# A nanobody against L-threonylcarbamoyladenylate synthase

The nanobody covered a stretch of L-threonylcarbamoyladenylate synthase where an exposed strand runs beside a recess lined with basic, polar and hydrophobic side chains. Its framework, CDR1 and CDR2 lay along the strand, while CDR3 reached into the recess. All structures and outcomes here were computed, and no assay was involved.

Target sequence: MEVISADDLNLAIRAVEAGELVVLPTRRWYMICANASDRDACDRIFAGKGRARSKSLAYMLPHHAAAHDQFIMPPYAHLLASAFWPGDLAMILPWRDIRLGRKHEPVGVPNALVTMDSGPLGELALKSQVPIAATTANISDPSNTNAAGPAITTADVQQFVSEAGIDVAYCLDGGVCPLAHHLTIVDCTGTAPMLIRSGVVHQRSIQAAITPPRVRLQEGQP

Starting nanobody: QVQLVETGGGLVQAGGSLRLSCVASGGTVSDISFGWFRQAPGKERDFVAGIVSDTGSTYYQDSVKGRFTISRDNAKNTVYLQMNSLKPEDTAVYYCKAIKVGRGDDFELDTVWGRGTLVTVSS

Predicted starting complex, target first:
Amino acid sequence: MEVISADDLNLAIRAVEAGELVVLPTRRWYMICANASDRDACDRIFAGKGRARSKSLAYMLPHHAAAHDQFIMPPYAHLLASAFWPGDLAMILPWRDIRLGRKHEPVGVPNALVTMDSGPLGELALKSQVPIAATTANISDPSNTNAAGPAITTADVQQFVSEAGIDVAYCLDGGVCPLAHHLTIVDCTGTAPMLIRSGVVHQRSIQAAITPPRVRLQEGQP
Amino acid sequence: QVQLVETGGGLVQAGGSLRLSCVASGGTVSDISFGWFRQAPGKERDFVAGIVSDTGSTYYQDSVKGRFTISRDNAKNTVYLQMNSLKPEDTAVYYCKAIKVGRGDDFELDTVWGRGTLVTVSS
Repeated sequence: MEVISADDLNLAIRAVEAGELVVLPTRRWYMICANASDRDACDRIFAGKGRARSKSLAYMLPHHAAAHDQFIMPPYAHLLASAFWPGDLAMILPWRDIRLGRKHEPVGVPNALVTMDSGPLGELALKSQVPIAATTANISDPSNTNAAGPAITTADVQQFVSEAGIDVAYCLDGGVCPLAHHLTIVDCTGTAPMLIRSGVVHQRSIQAAITPPRVRLQEGQP
Repeated sequence: QVQLVETGGGLVQAGGSLRLSCVASGGTVSDISFGWFRQAPGKERDFVAGIVSDTGSTYYQDSVKGRFTISRDNAKNTVYLQMNSLKPEDTAVYYCKAIKVGRGDDFELDTVWGRGTLVTVSS
């Protein structure tokens, strides 16, 4: 694994496009990334983490238009995207076309976990010619009693890569991840949102975003 | 392997109360986020109430807020929906939904649904 600076992001982009794995920082954790359409690359992530195939990888959106075009977004999901993307919110969304979902099966079918990152991982997704799948750099196996949390430094990433036996081309050095806390996850597959996990985006902020201020008629006011 | 069984449905007069139970097996409820949903005849399945796995925080659809209360009992692996001041428009099949969460941003997309329990509210 070669550690690179933010100025060398193009090395990570080319590596992912060639079917290699890369690790990039977010505000929360370092995340291991692959081409979402490359089943062999995604399978190396699942195997190295001890992650069940039922636990899909996250889909890293390049921009807002990709969300609207690829997923069925209820009105409240548009409000959440407008308020928190890019950021630390993920939504579970149904694919608009299940055939497209099947081409990206590692990020989930019939629903995907979808987010848009504000940092280098977001830039990777934006500039890459391939769809980006990612997950936290940690061992998922609950039988692993050496229960270190997800990586927040490049040293943590090196330990994860060694323990997992994964061949990673590059890790972009973003220093220490400042939040060390989870994505907030909202299930948006129904007519109303279901908060799955409270994380960086607080429940009150989510409620405020989907409950717009009422416009009042102000009698006698100029 | 998590399995959900709803109980406690039935016929009740308007203004009455009912308590639904959702018993989870094959998992630990403290690691699971739960939601109650309902499907009236000819309508889509609609959200009613939820409880978040990590904080235990609760949230509700506006039409039931103040009337319904979601809670859980970790020792019994059970989630409850206390329904008070029932109205004929609350008539539906009520479903329990569960999603397991993991460490970091790790989670399980595959959700588990119960078979449902019928609530009928008569005038």

Residues are numbered sequentially along each chain, without an antibody numbering scheme. Each variant was made from the best design so far and compared with it.

## Asp105→Ser

Asp105, in CDR3, formed salt bridges with the target's Arg28 and Arg197, packed against Thr136 and Leu183, and hydrogen-bonded to the Leu183 backbone. With serine there, predicted binding was far weaker, and the model could not place the nanobody reliably. A short, neutral side chain probably could not replace a carboxylate between arginines.

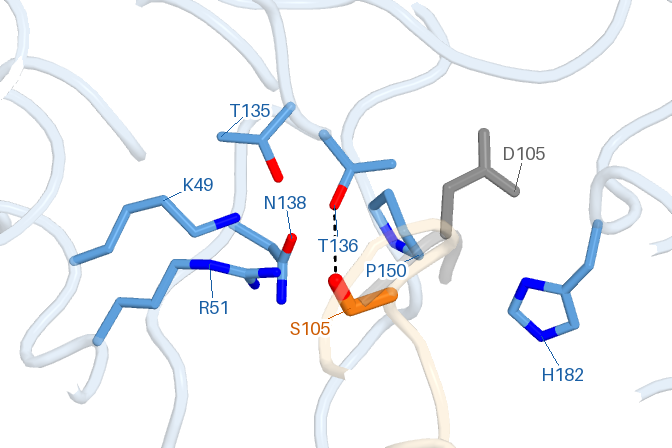
Asp105→Ser near the target's Lys49, Arg51 and Thr136, with the old side chain gray, the new one orange and target residues blue. The close-ups each come from a single predicted structure, whose polar contacts are dashed; a bond that most other predictions lack is treated as absent in the text.

## Asp54→Thr + Asp110→Tyr

The binder's Asp54, in CDR2, only grazed the target's Arg197 and Ser198, and Asp110, in CDR3, brushed the target's Ser54. The variant came out far behind in the prediction, with no dependable pose. Such faint contacts do not explain the loss, though removing negative charge near a basic surface may have mattered.

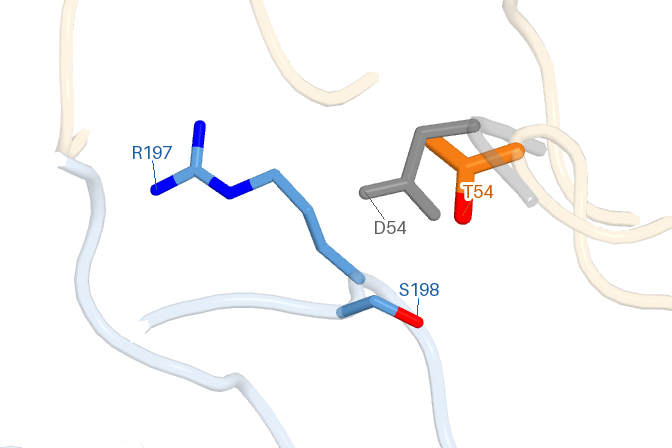
Asp54→Thr beside the target's Arg197 and Ser198.

## Ser33→Arg + Leu109→Pro

Ser33, in CDR1, packed against the target's Ile196 and hydrogen-bonded to its backbone. Leu109, in CDR3, rested on the target's Ser56, Ile92 and Ala112. This variant was expected to be a much weaker binder, and its placement was uncertain. Arginine may have crowded the strand, or proline may have distorted CDR3.

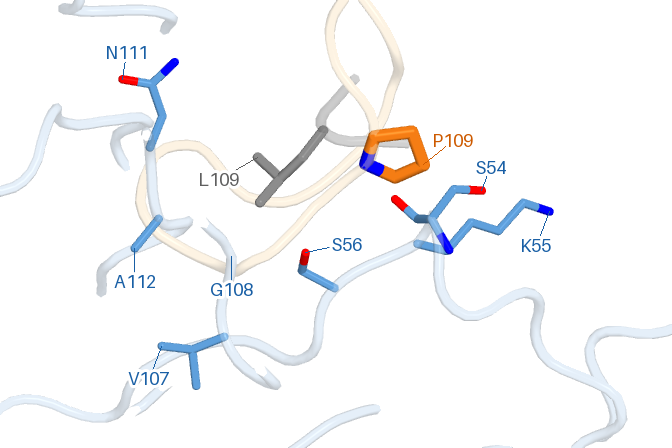
Leu109→Pro near the target's Lys55, Ser56 and Ala112.

## Val101→Pro

Val101, in CDR3, leaned against the target's Arg197. The proline variant fell far behind in the prediction and had no trustworthy pose. Proline restricts the backbone and removes its amide hydrogen, which may not have suited this part of the loop.

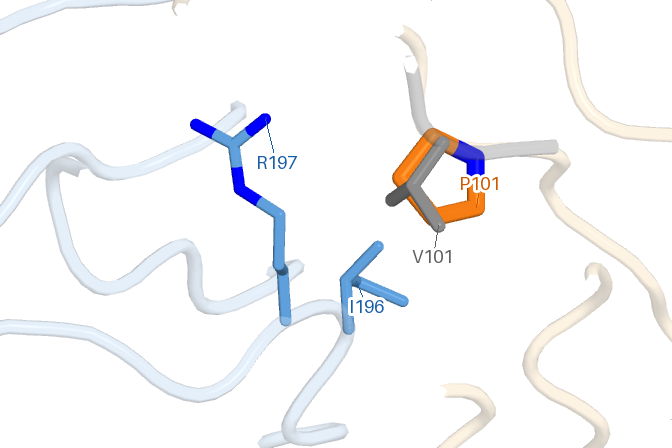
Val101→Pro beside the target's Ile196 and Arg197.

## Ile99→Tyr + Gly104→Asn

In CDR3, Ile99 packed against the target's Asp187 and Ile196, while the Gly104 backbone hydrogen-bonded to the target's His182 and Arg197. Predicted binding was stronger, and this became the best design so far.

Tyr99 kept the old packing, extended it to the target's Met194 and added a hydrogen bond to Asp187, a natural fit for a ring tipped with a hydroxyl. The Asn104 backbone now bonded to the target's Asn138. The pose shifted too: the binder's Ser57 gained a hydrogen bond to Gln203 and its Asp46 engaged Thr191 more closely, while its Phe37 left Met194, Leu109 left Ser56 and Asp106 lost a salt bridge with Arg51. With so much rearranged, neither mutation could be credited alone.

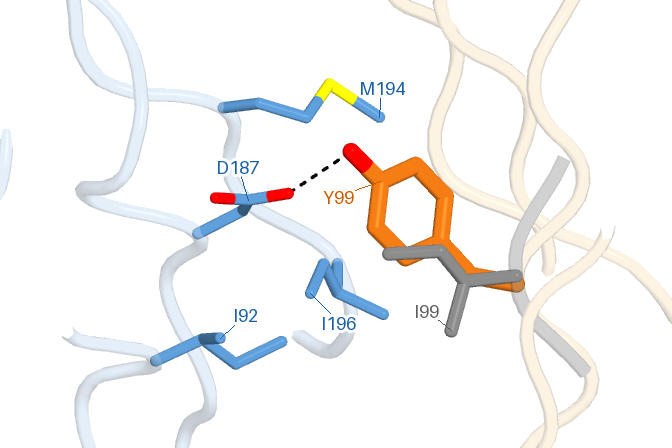
Ile99→Tyr among the target's Asp187, Met194 and Ile196.

## Gly35→Val + Asp54→Gln

The binder's Gly35, in CDR1, scarcely reached the target's Met194, and its Asp54 still skimmed Arg197 and Ser198. The pair made predicted binding much weaker, leaving no reliable pose. Valine may have needed space that glycine left free, or the lost charge may have counted; the sparse contacts did not settle it.

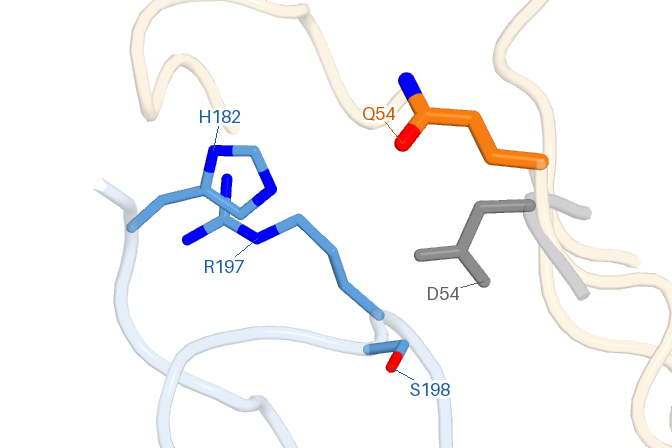
Asp54→Gln near the target's His182, Arg197 and Ser198.

## Asp105→Ala

In the shifted pose, the binder's Asp105 paired with the target's Lys49 and Arg51, hydrogen-bonded to Thr135 and Thr136, and bonded through its backbone to Arg197. The alanine variant was expected to be a far weaker binder and could not be placed with confidence. As with serine, the likely cause was the removal of a carboxylate from basic surroundings, although its partners had changed.

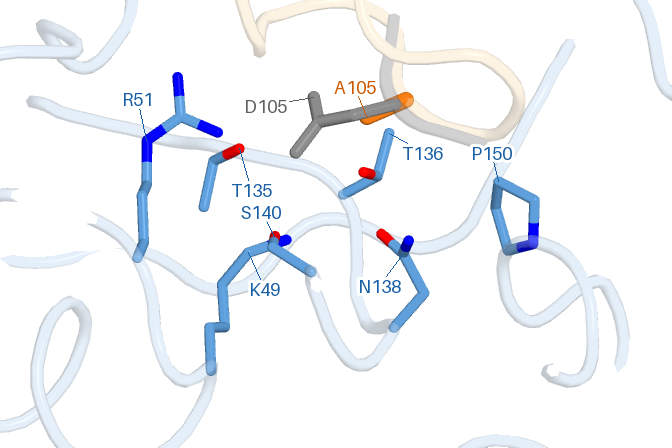
Asp105→Ala among the target's Lys49, Arg51, Thr135 and Thr136.

## Ser33→Thr + Glu108→Leu

The binder's Ser33 still held the target's Ile196. Glu108, in CDR3, lay against the target's Arg51 and Lys55 and formed a salt bridge with the latter. This variant came out behind in the prediction.

Thr33 preserved the serine's contacts, but Leu108 hardly reached Lys55. Elsewhere, the binder's Asp105 lost its salt bridge with Lys49, and its Asp46 loosened from Thr191. The missing charge at 108 seemed the likelier cause, though it was not tested alone.

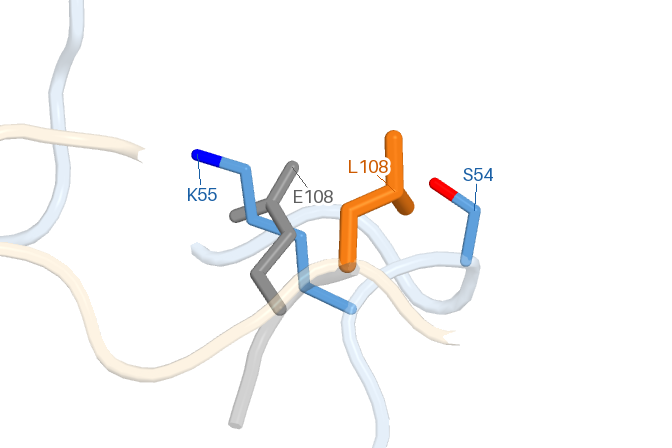
Glu108→Leu beside the target's Ser54 and Lys55.

## Asp106→Tyr

The binder's Asp106 now occupied roughly the site first held by Asp105. It formed salt bridges with the target's Arg28 and Arg197, hydrogen-bonded to Trp29 and the Leu183 backbone, and packed among Trp29, Met31, Thr136 and Leu183. Tyrosine left predicted binding far weaker and the pose unresolved. This snug, basic pocket probably needed the charge and had little room for a ring.

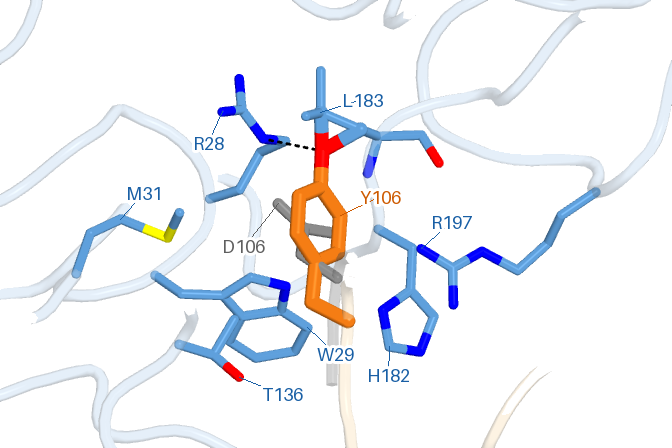
Asp106→Tyr among the target's Arg28, Trp29, Leu183 and Arg197.

## Ser33→Val + Leu109→Asp

The binder's Ser33 hydrogen-bonded to the backbone of the target's Ile196, and its Leu109 packed on Ile92. The prediction put this variant far behind, without a credible pose. Valine lacks the hydroxyl shared by serine and threonine, and aspartate would bring charge to a hydrophobic contact, so either could have been responsible.

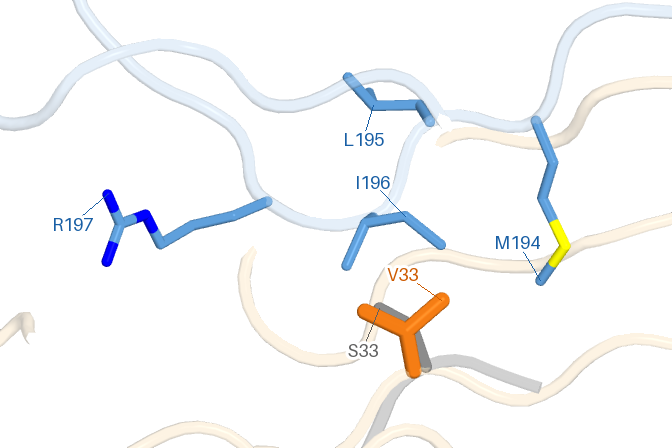
Ser33→Val along the target's strand from Met194 to Arg197.

## Gly35→Asn + Glu108→Leu

The binder's Gly35 had only a glancing contact with the target's Met194, while its Glu108 lay on Arg51 and paired with Lys55. This variant was expected to be a much weaker binder, and no reliable pose emerged. Leu108 had cost less alongside Thr33, which suggested that a side chain at 35 added to the damage.

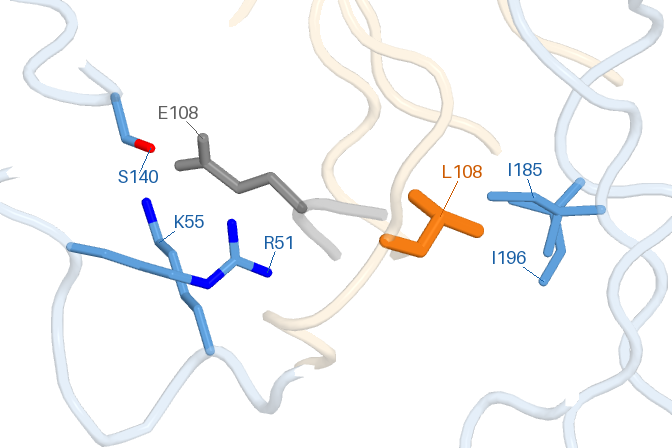
Glu108→Leu near the target's Arg51, Lys55 and Ser140.

## Phe34→Val + Gly102→Ala

Phe34, in CDR1, made only faint contact with the target's Met194, as did Gly102, in CDR3, with Arg197. The variant came out ahead in the prediction and became the best design so far.

Val34 remained at the margin, while the Ala102 backbone hydrogen-bonded to Arg197 and the binder's Glu108 gained a hydrogen bond to the target's Ser140. Alanine may have steadied the loop, but an indirect effect of Val34 was also possible.

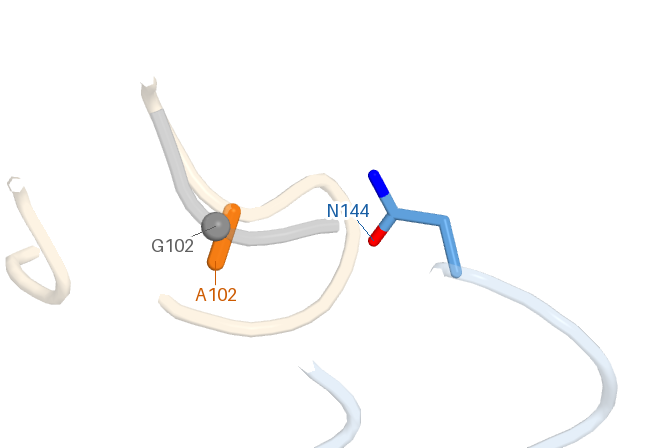
Gly102→Ala near the target's Asn144.

## Arg103→Pro

Arg103, in CDR3, packed against the target's Asn144, and its backbone hydrogen-bonded to Asn144 and His182. The proline variant was expected to be a stronger binder, and it was carried forward.

Pro103 kept the packing and the His182 bond but gave up the bond to Asn144, so added contacts did not explain the gain. Proline may have fixed a useful turn, or it may have helped to shed a positive charge near the basic recess.

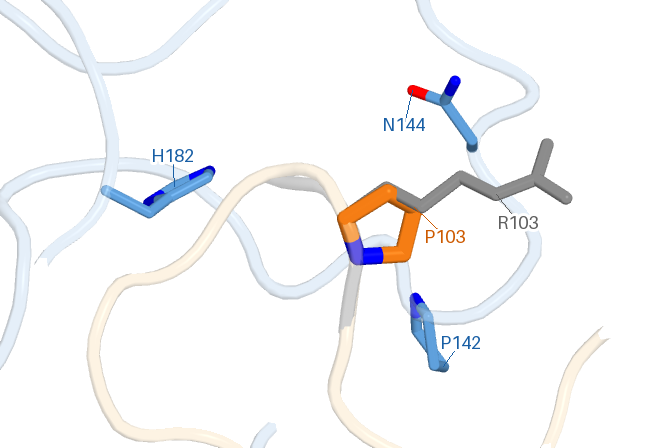
Arg103→Pro beside the target's Pro142, Asn144 and His182.

## Asn104→Phe

The binder's Asn104 hydrogen-bonded through its backbone to the target's Asn138. With phenylalanine, predicted binding was much weaker. Phe104 kept that bond and added packing on the target's Gly149 and Pro150, while the binder's Asp106 lost touch with Met31. The ring may have nudged the loop out of its seat, though these small changes hardly accounted for so large a loss.

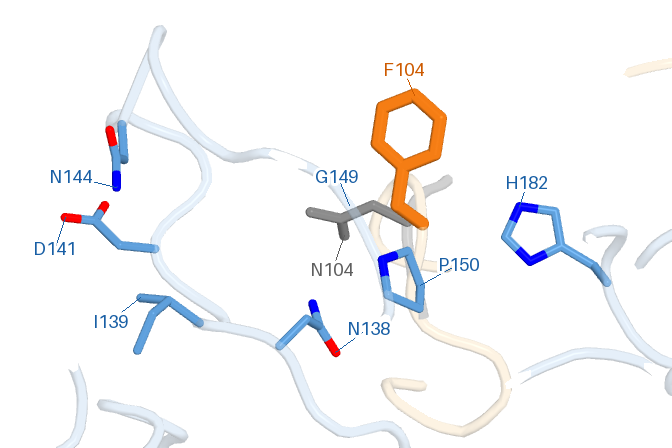
Asn104→Phe near the target's Asn138, Gly149 and Pro150.

## Ser57→Arg + Lys100→Arg

Ser57, in CDR2, hydrogen-bonded to the target's Gln203, while Lys100, in CDR3, had no lasting contact with the target. The variant came out well behind in the prediction, by a large margin. Arg57 merely packed against Gln203, and Arg100 found no steady partner. The lost hydrogen bond and added charge at 57 were plausible causes, but an indirect effect at 100 could not be excluded.

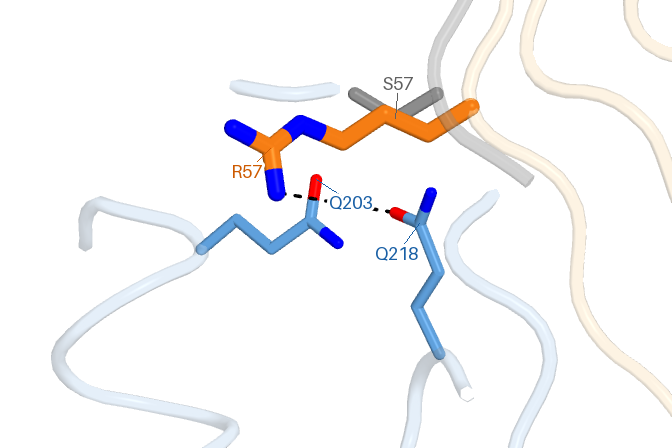
Ser57→Arg near the target's Gln203 and Gln218.

## Phe107→Tyr

Phe107, in CDR3, filled a largely hydrophobic pocket formed by the target's Met31, Ala58, Met60, Leu113, Thr115, Thr135 and Leu183, with its backbone bonded to Arg51. Adding a hydroxyl made predicted binding far weaker. Tyr107 kept the backbone bond but packed only on Ala58 and Leu113. The pocket apparently offered neither room nor a partner for the polar tip.

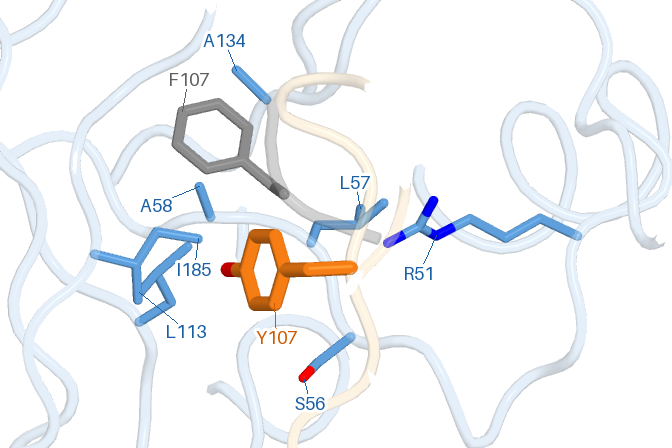
Phe107→Tyr among the target's Arg51, Ala58, Leu113 and Ile185.

## Asn104→Glu + Asp106→Ser

The binder's Asn104 made its backbone bond to the target's Asn138. Its Asp106 paired with Arg28, hydrogen-bonded to Trp29, His182 and the Leu183 backbone, and packed on Trp29, Met31 and Leu183. This variant was expected to be a far weaker binder.

The pose shifted, the Glu104 backbone bonded to the target's Arg197, and Ser106 kept only glancing contacts. The binder's Asp105 left Lys49, Arg51 and Thr135 for Arg197 and Leu183, much as in the starting design. It seemed to be filling in for the missing carboxylate, although Glu104 may also have driven the move.

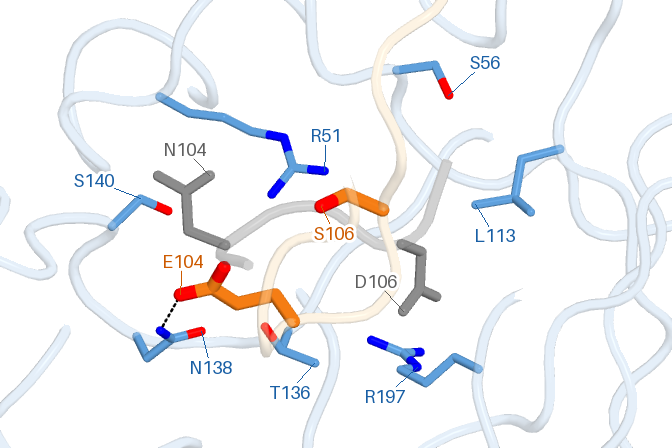
Asn104→Glu + Asp106→Ser near the target's Arg51, Thr136, Asn138 and Arg197.

## The final design

The best design overall carried Phe34→Val + Ile99→Tyr + Gly102→Ala + Arg103→Pro + Gly104→Asn. Its predicted binding was far stronger than that of the starting nanobody, and its interface was modelled with confidence.

Final sequence: QVQLVETGGGLVQAGGSLRLSCVASGGTVSDISVGWFRQAPGKERDFVAGIVSDTGSTYYQDSVKGRFTISRDNAKNTVYLQMNSLKPEDTAVYYCKAYKVAPNDDFELDTVWGRGTLVTVSS

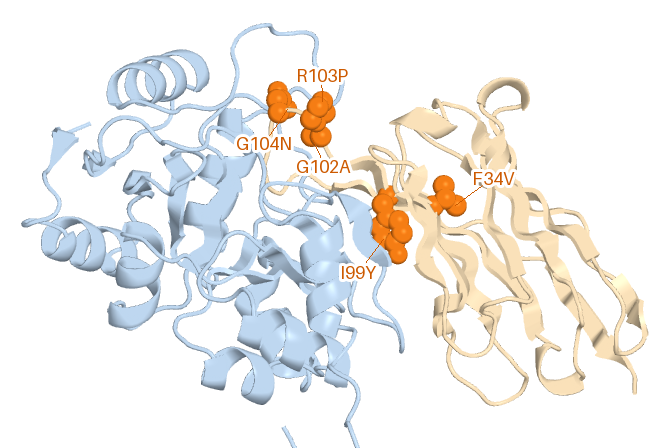
The final complex, with the target pale blue, the binder pale orange and the side chains that differ from the start as orange spheres.

## What this target wants from a binder

The predictions favored a CDR3 that set acidic side chains against the basic recess and a hydrophobic ring in the adjoining pocket. The binder's Asp105 met Lys49 and Arg51, Asp106 met Arg28, and Phe107 sat among Met31, Met60 and Leu113. Single substitutions at each of these positions sharply weakened predicted binding. Glu108 added a salt bridge with the target's Lys55, and Leu109 covered Ile92.

Along the target's strands, the favored design used Ser33 for a hydrogen bond to the Ile196 backbone, Lys97 and Tyr99 to engage Asp187, and Phe47, Val52 and Tyr59 to cover Met194 and Leu195. Proline suited binder position 103, and the compact Ala102 and Asn104 were both part of gains.

The predictions argued against neutralizing the binder's 105 or 106, adding a hydroxyl at 107, or placing proline at 101 or a bulky ring at 104. Less certainly, since those mutations came in pairs, they favored keeping glycine at 35, serine at 57, leucine at 109 and acidic residues at 54 and 108.